# Side-chain replacements in a minibinder against a KTSC domain-containing protein

The target is a KTSC domain-containing protein from Bacillales.

Target sequence: MTNHISGGNTVKSNRIKTVQVYKRDKWNMLNVEINGKTLILREISEEWGEECHTFLSRPAMMHWAEERFSPERFKGTEEERRQILENFRNI

Starting binder sequence: SEEDEEEMFSGYSKAERKVLIRTFRHIRVVAILFKQGLIDQEQMMDEMDDLGGELNAELGMSLAQLYGMVNPTAFPEVYDFMKDYLELKAQQ

The predicted pose of the binder on its target:
């Protein structure tokens, strides 16, 4: 199965907005939950499980995202990397 | 850890270990999604049944046999999740 990065989707609820930054497949995905000014990032990976991060501002989240998806650390294609960072910017 | 995963299945061939590790990792994701409420019990049971079928088709092994190999010290959350799943399955 060829996995394209699917992201930028918003799941709306009464009080909480969730934006999917990427989903390579059902085993590997990253979502950001927006609750007021609080941003809760959850990344799920079949390789290492789950990481959760809380940010109190969008610039703080962007600094984390730029490091996490830096060319040195990201193992996917450059197109995927750029799309993921663009999805973060549009949250 | 990857080292813990490889040790759990060290008695199997390289090809068998690839299937076992992949299946184990997918089970861990199901456990995470279920614990976080991103899938409900029906969805979790469906995913686990599919993984069990794939494991059986590829290696002739059951999820109960895989559960017996799980290191409860290294992977306590997966161990507990699989115990609960097998108990639920037995009640059906």
């Amino acid at each position: 199965m060829t996995n394209h990065i699917s992201g930028g989707n918003t799941v709306k609820s009464n009080r909480i907005k969730t934006v999917q930054v990427y989903k390579r497949d059902k085993w590997n995905m990253l979502n950001v939950e927006i609750n007021g000014k609080t941003l809760i990032l959850r990344e799920i990976s079949e390789e290492w499980g789950e990481e959760c991060h809380t940010f109190l501002s969008r610039p703080a989240m962007m600094h984390w995202a730029e490091e996490r998806f830096s060319p040195e650390r990201f193992k996917g294609t450059e197109e995927e990397r750029r799309q993921i960072l663009e999805n973060f910017r549009n949250i | 850890s990857e080292e813990d995963e490889e040790e759990m299945f060290s008695g199997y061939s390289k090809a068998e270990r690839k299937v076992l590790i992949r299946t184990f990792r997918h089970i861990r994701v199901v456990a995470i999604l279920f614990k976080q409420g991103l899938i409900d019990q029906e969805q979790m049971m469906d995913e686990m049944d599919d993984l069990g079928g794939e494991l059986n088709a590829e290696l002739g092994m059951s999820l109960a046999q895989l559960y017996g190999m799980v290191n409860p010290t290294a992977f306590p959350e997966v161990y507990d999740f699989m115990k609960d799943y097998l108990e639920l399955k037995a009640q059906q």

All structures and binding effects here are predictions, and experiments might show something different.

## Glu47Leu

Glu47Leu leaves computed binding about level with the starting binder, our first template. The binder's Glu47, in helix 3, forms a salt bridge with target Lys26. Leucine gives up the charge but still rests against the lysine, suggesting that the bridge is dispensable in this sequence. The template stays the same.

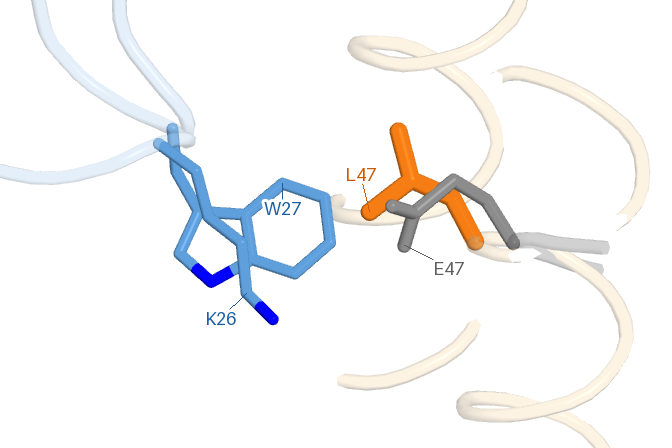
Glu47Leu, with the old side chain in gray, the new one in orange and target Lys26 and Trp27 in blue. The close-ups each come from a single predicted structure, whose polar contacts are dashed; some don't hold up in repeat predictions, and the text doesn't count them.

## Val29Met + Ile32Lys + Leu33Pro

With Val29Met + Ile32Lys + Leu33Pro, the modelled interface deteriorates sharply. In the template's helix 2, Val29 touches target Trp27, Ile44 and Glu46, Ile32 meets target Ile44, Gly49 and Glu50, and Leu33 covers target Met29. The mutant cannot be placed reliably. Proline tends to break helices and lysine is costly to bury, but neither is tested separately.

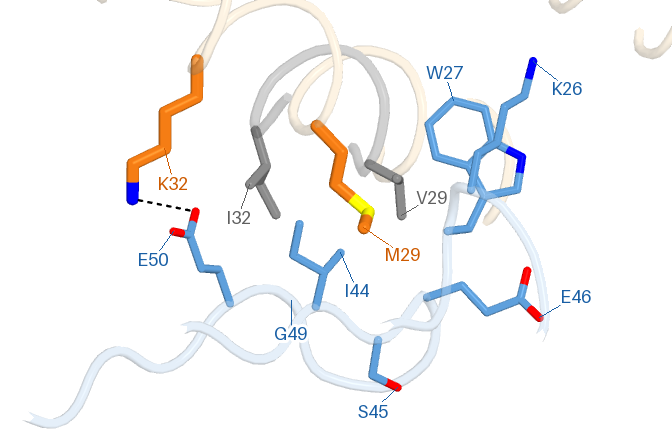
Val29Met and Ile32Lys near target Trp27, Ile44, Glu46 and Glu50.

## His26Gln + Arg28Lys + Val30Leu

His26Gln + Arg28Lys + Val30Leu is predicted to weaken binding greatly. In helix 2, the binder's His26 and Val30 lie against target Trp27. His26 also hydrogen-bonds to target Glu46, and binder Arg28 to the backbone of target Glu46 and Glu47. No dependable binding mode remains, so even conservative replacements may upset the geometry here.

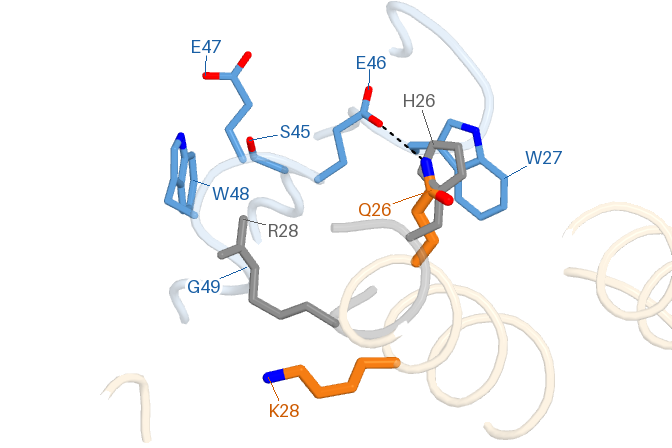
His26Gln and Arg28Lys beside target Trp27, Glu46 and Glu47.

## His26Ile + Val29Thr

Computed binding goes down steeply for His26Ile + Val29Thr. Both original binder residues touch target Trp27 and Glu46, whereas the mutant's placement is uncertain. Isoleucine cannot supply histidine's side-chain hydrogen bond, and threonine puts a hydroxyl where valine has a methyl group. Either could contribute.

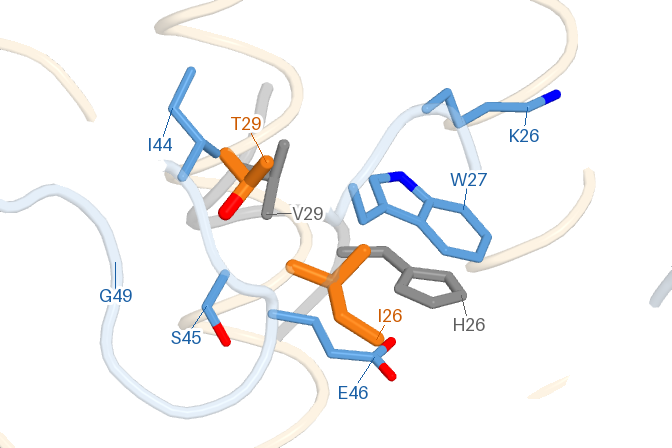
His26Ile and Val29Thr with target Trp27, Ile44 and Glu46.

## Glu47Trp

The predicted effect of Glu47Trp is strongly negative. The template's glutamate pairs with target Lys26, and with tryptophan the binder finds no convincing position. Since leucine is tolerated here, lost charge alone is an unlikely cause. The large indole ring more probably fits poorly.

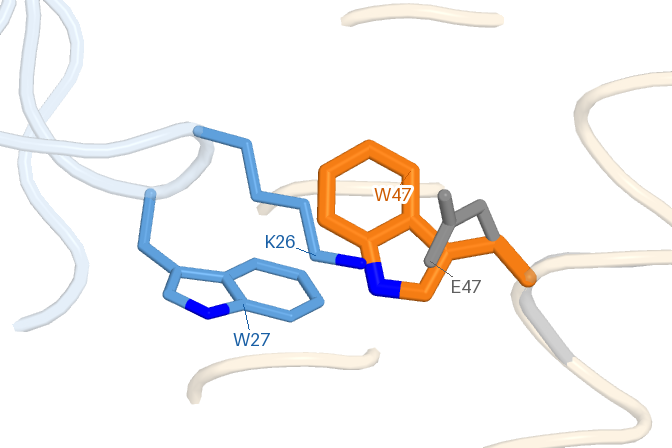
Glu47Trp overlaid on the template's pose, near target Lys26 and Trp27.

## Val29Phe + Gln36Lys

Val29Phe + Gln36Lys sends computed binding far down. In the template, Val29 sits among target Trp27, Ile44 and Glu46, while Gln36, further along helix 2, hydrogen-bonds to target Glu50. Lysine could in principle pair with that glutamate, and phenylalanine may crowd the valine's site, but the mutant's structure is too uncertain to tell.

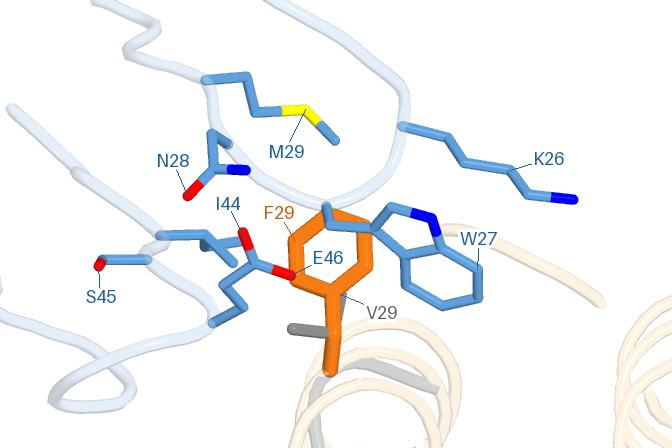
Val29Phe overlaid on the template's pose, among target Trp27, Met29, Ile44 and Glu46.

## Ile32Ser + Leu33Phe + Glu47Ala

The modelled interface deteriorates severely with Ile32Ser + Leu33Phe + Glu47Ala. The replaced residues contact target Ile44, Met29 and Lys26, respectively, and no clear arrangement emerges without them. Serine and alanine offer less packing surface, while phenylalanine needs more room, so several causes are plausible.

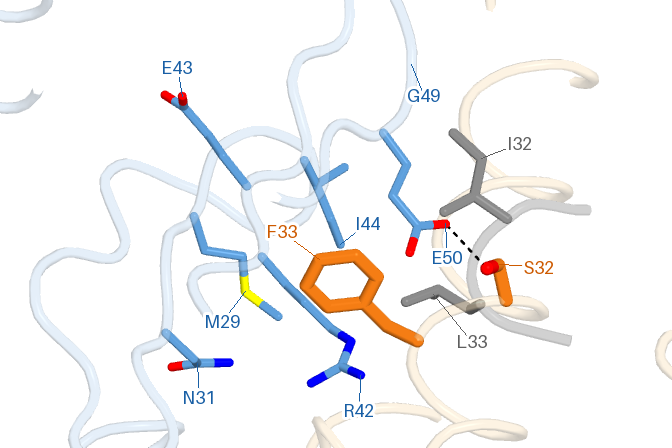
Ile32Ser and Leu33Phe near target Met29, Ile44, Gly49 and Glu50.

## His26Met + Val29Phe

His26Met + Val29Phe has a large negative predicted effect. The template's contacts with target Trp27 and Glu46 give way to an ill-defined complex. Val29Phe again accompanies a loss, which fits a size limit, but methionine also lacks histidine's hydrogen-bond donor.

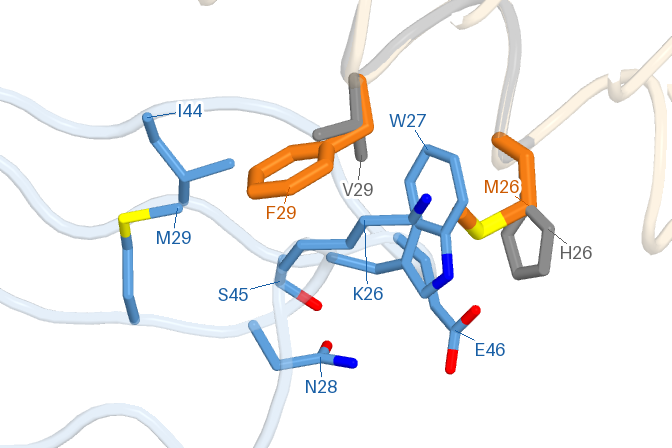
His26Met and Val29Phe overlaid on the template's pose, beside target Trp27, Ile44 and Glu46.

## Gln36Arg + Glu47Leu + Asn56Arg

For Gln36Arg + Glu47Leu + Asn56Arg, computed binding drops heavily. The template's Gln36 bonds to target Glu50 and its Glu47 to target Lys26, while Asn56 in helix 3 has no consistent partner. The mutant's contacts cannot be assigned. Because Glu47Leu alone is neutral, suspicion falls on the arginines or the combination.

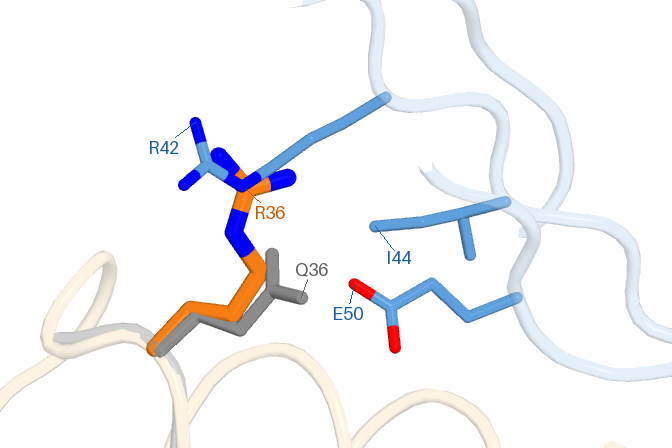
Gln36Arg overlaid on the template's pose, near target Arg42, Ile44 and Glu50.

## Ile32Gln + Leu51Phe

Ile32Gln + Leu51Phe is predicted to weaken binding substantially. Binder Ile32 lies over target Ile44, Gly49 and Glu50, and Leu51 reaches from helix 3 to target Trp27. The mutant has no settled orientation, perhaps because a polar amide suits the first site poorly or an aromatic ring overfills the second.

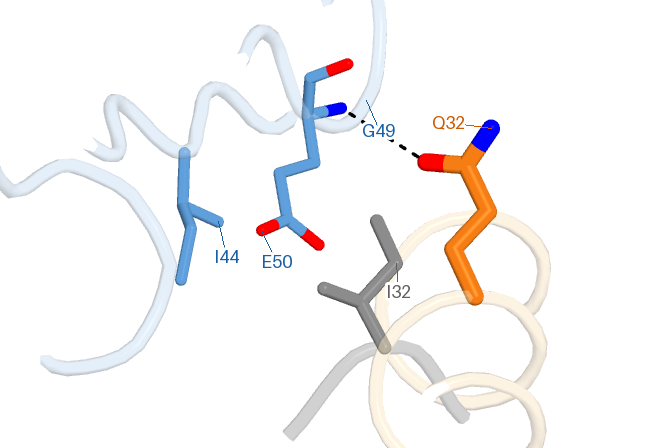
Ile32Gln with target Ile44, Gly49 and Glu50.

## His26Arg

With His26Arg, computed binding goes up. Like histidine, the binder's new arginine rests on target Trp27, but the hydrogen bond to target Glu46 becomes a salt bridge. A flat, positively charged group suits both an aromatic ring and a carboxylate, which probably explains the gain. This mutant becomes the template.

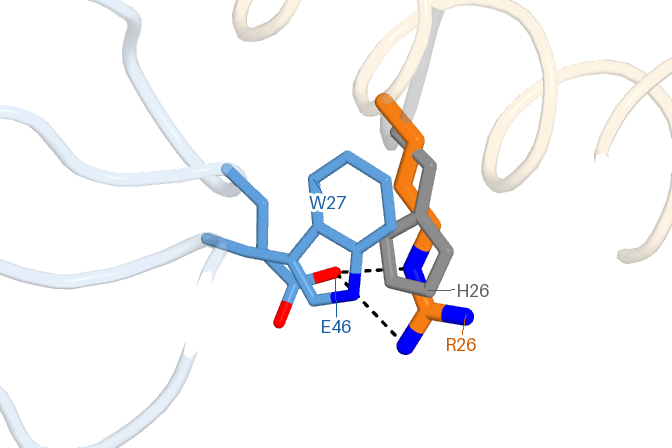
His26Arg beside target Trp27 and Glu46.

## Phe24Tyr + Glu47Leu

The modelled interface improves with Phe24Tyr + Glu47Leu. Binder position 24, in helix 2, makes no lasting target contact with either side chain. Leu47 gives up the salt bridge and only grazes target Lys26 and Trp27. Elsewhere, binder Gln36 trades its hydrogen bond with target Glu50 for bonding and packing with target Arg42.

These contacts do not clearly explain the gain. Glu47Leu is neutral in the starting sequence, but the background now differs, so neither replacement earns sole credit. Both join Arg26 in the template.

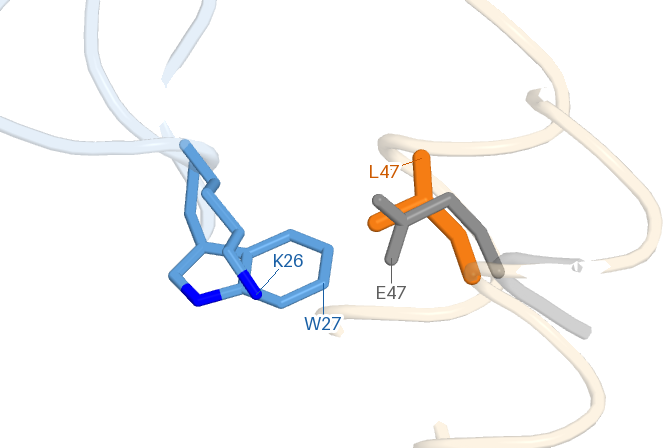
Glu47Leu next to target Lys26 and Trp27.

## Arg26His + Leu33Arg

The predicted effect of Arg26His + Leu33Arg is severely negative. The binder loses the arginine that pairs with target Glu46 and the leucine that covers target Met29, and its position becomes unreliable. Undoing a helpful replacement while adding charge at a nonpolar contact may be too much for this template.

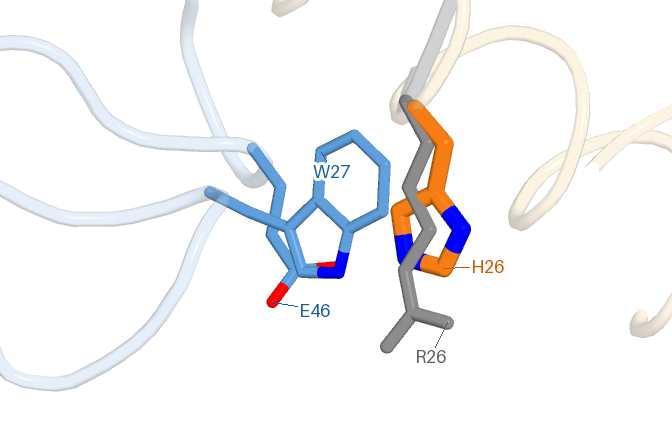
Arg26His overlaid on the template's pose, with target Trp27 and Glu46.

## Ile32Tyr

Ile32Tyr brings computed binding down sharply. Where isoleucine touches target Ile44, Gly49 and Glu50, tyrosine lies against target Glu33, Arg42 and Ile44 and hydrogen-bonds to Glu33. The binder shifts: its Arg28 leaves target Gly49 and cedes the backbone of target Glu46 and Glu47 to binder Arg25, while its Gln36 bonds to target Thr18.

The larger ring apparently cannot fit the original arrangement. New hydrogen bonds need not signal progress when they come with a displaced binder.

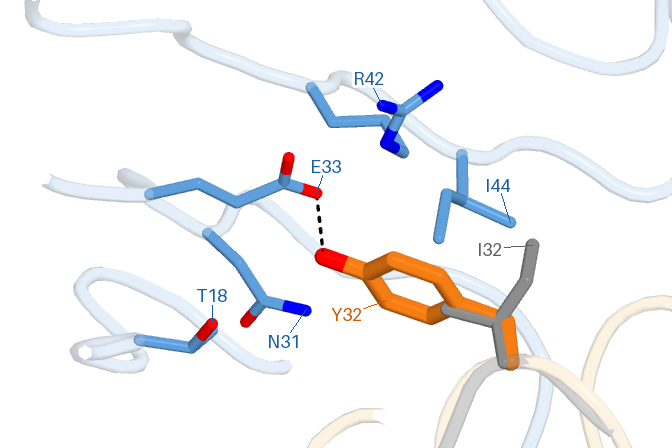
Ile32Tyr with the old binder overlaid on the new pose, near target Glu33, Arg42 and Ile44.

## Arg26His + Leu33Arg + Leu47Glu

Arg26His + Leu33Arg + Leu47Glu is predicted to strengthen binding. Binder His26 stays on target Trp27, with a hydrogen bond to target Glu46 in place of the salt bridge. Arg33 meets target Lys26, whereas leucine meets target Met29, and the restored Glu47 only brushes that lysine. Binder Lys35 gains a salt bridge to target Glu50, and Gln36 moves its hydrogen bond from target Arg42 back to Glu50.

Only Leu47Glu separates this mutant from the much poorer Arg26His + Leu33Arg, so glutamate matters greatly in this background. Its faint target contact does not explain why, though it may offset the positive charge where binder Arg33 approaches target Lys26. All three replacements enter the template.

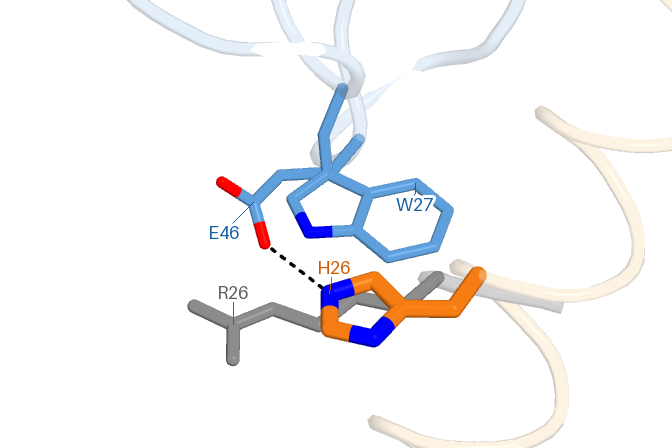
Arg26His beside target Trp27 and Glu46.

## His26Tyr + Gln36Tyr + Leu38Phe

With His26Tyr + Gln36Tyr + Leu38Phe, the modelled interface deteriorates greatly. The template's His26 and Gln36 hydrogen-bond to target Glu46 and Glu50, respectively, and its loop residue Leu38 skims target Met29, Asn31 and Ile44. No trustworthy complex emerges, possibly because the added bulk prevents a close approach.

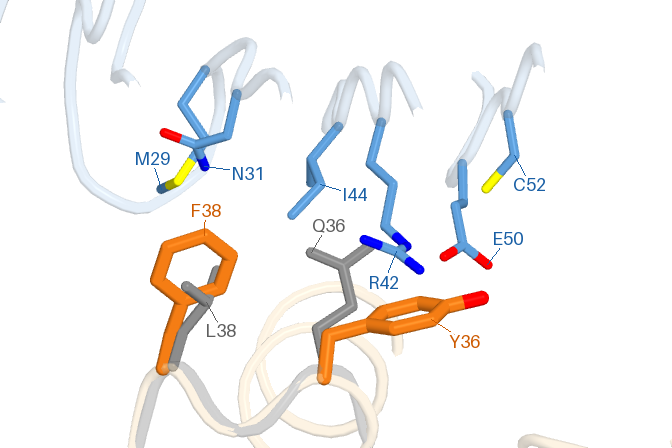
Gln36Tyr and Leu38Phe overlaid on the template's pose, near target Met29, Arg42, Ile44 and Glu50.

## Arg25Lys + His26Tyr + Val29Trp

Computed binding goes far down with Arg25Lys + His26Tyr + Val29Trp. All three original residues reach from helix 2 to target Glu46, and the mutant's placement is unresolved. Tryptophan in a valine's space is a plausible obstacle, although the other replacements may share the blame.

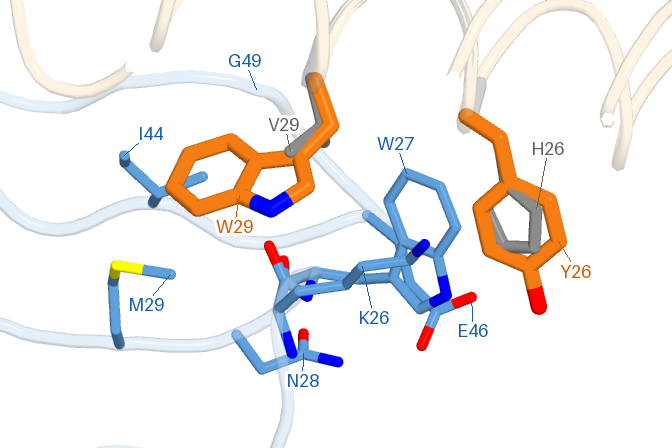
His26Tyr and Val29Trp overlaid on the template's pose, among target Trp27, Ile44 and Glu46.

## His26Tyr + Arg28Asn + Arg33Lys

His26Tyr + Arg28Asn + Arg33Lys has a strongly negative predicted effect. In the template, His26 touches target Trp27, Arg33 touches target Lys26, and Arg28 holds the backbone of target Glu46 and Glu47 while lying along Trp48 and Gly49. Asparagine may be too short for that role, but the mutant yields no reliable contacts to check.

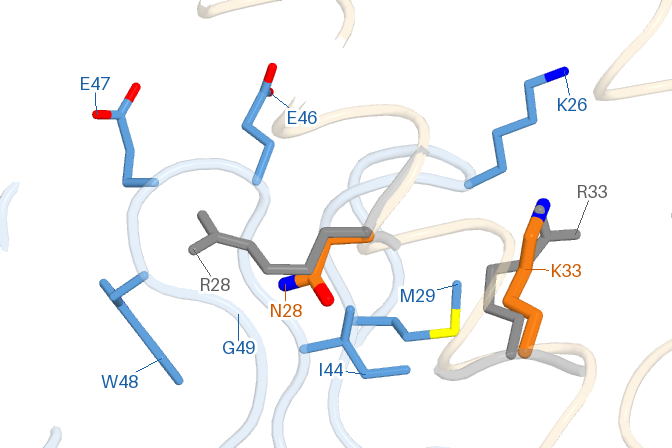
Arg28Asn and Arg33Lys overlaid on the template's pose, near target Lys26, Glu46, Glu47 and Trp48.

## Arg25Tyr + His26Leu

Arg25Tyr + His26Leu is predicted to weaken binding drastically. Both original binder residues engage target Glu46, and where the mutant would sit is unclear. Removing a positive charge and a hydrogen bond beside this acidic loop is a likely cause. The template is kept.

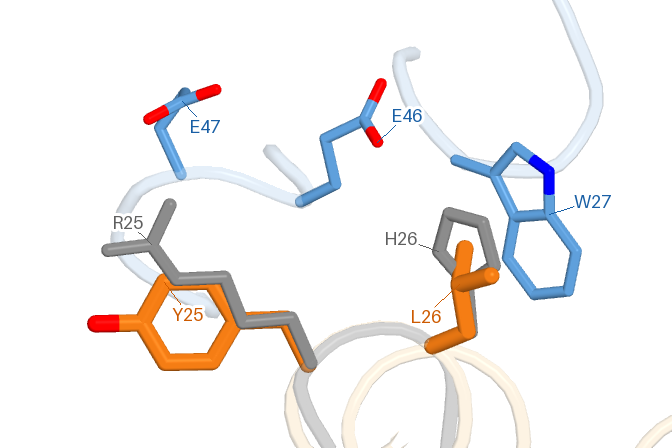
Arg25Tyr and His26Leu overlaid on the template's pose, beside target Trp27, Glu46 and Glu47.

## What the target wants from a binder

The best design is the template reached with Arg26His + Leu33Arg + Leu47Glu. Binder positions 26 and 47 have reverted, so it differs from the start only by Phe24Tyr + Leu33Arg, yet its computed binding is far better and its interface is confidently modelled.

Final binder sequence: SEEDEEEMFSGYSKAERKVLIRTYRHIRVVAIRFKQGLIDQEQMMDEMDDLGGELNAELGMSLAQLYGMVNPTAFPEVYDFMKDYLELKAQQ

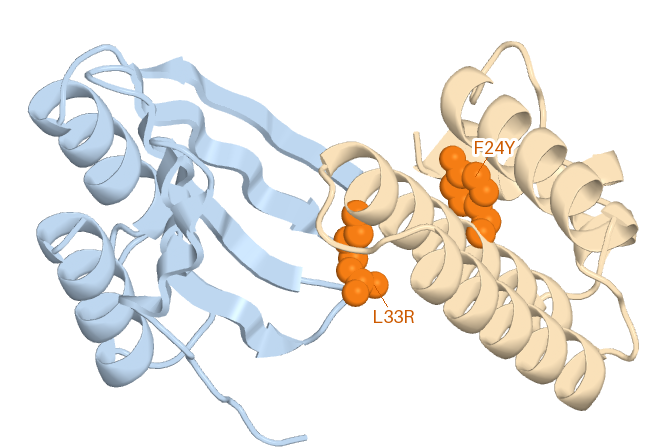
The final complex, with the target in pale blue, the binder in pale orange and the Phe24Tyr and Leu33Arg side chains as orange spheres.

The predictions favor an interface carried by helix 2, with compact nonpolar side chains at its center: binder Val29 and Ile32 against target Ile44, and binder Val29, Val30 and helix 3's Leu51 around target Trp27.

Around these, they favor polar and basic partners for the target's acidic stretch. Binder Arg25 and either histidine or arginine at 26 meet target Glu46, binder Arg28 holds the adjacent target backbone, and binder Lys35 and Gln36 engage target Glu50. Binder positions 33 and 47 are best chosen together: Leu33 accepts glutamate or leucine at 47, whereas Arg33 fares well only with the glutamate. Binder Tyr24 belongs to the best design but has no evident interface role.

The clearest things to avoid in the binder are tyrosine at 32 and tryptophan at 47, each predicted to weaken binding greatly on its own. Bulky residues at 29, polar ones at 32, and tyrosine or aliphatic side chains at 26 also look unfavorable, although that evidence comes only from combined replacements.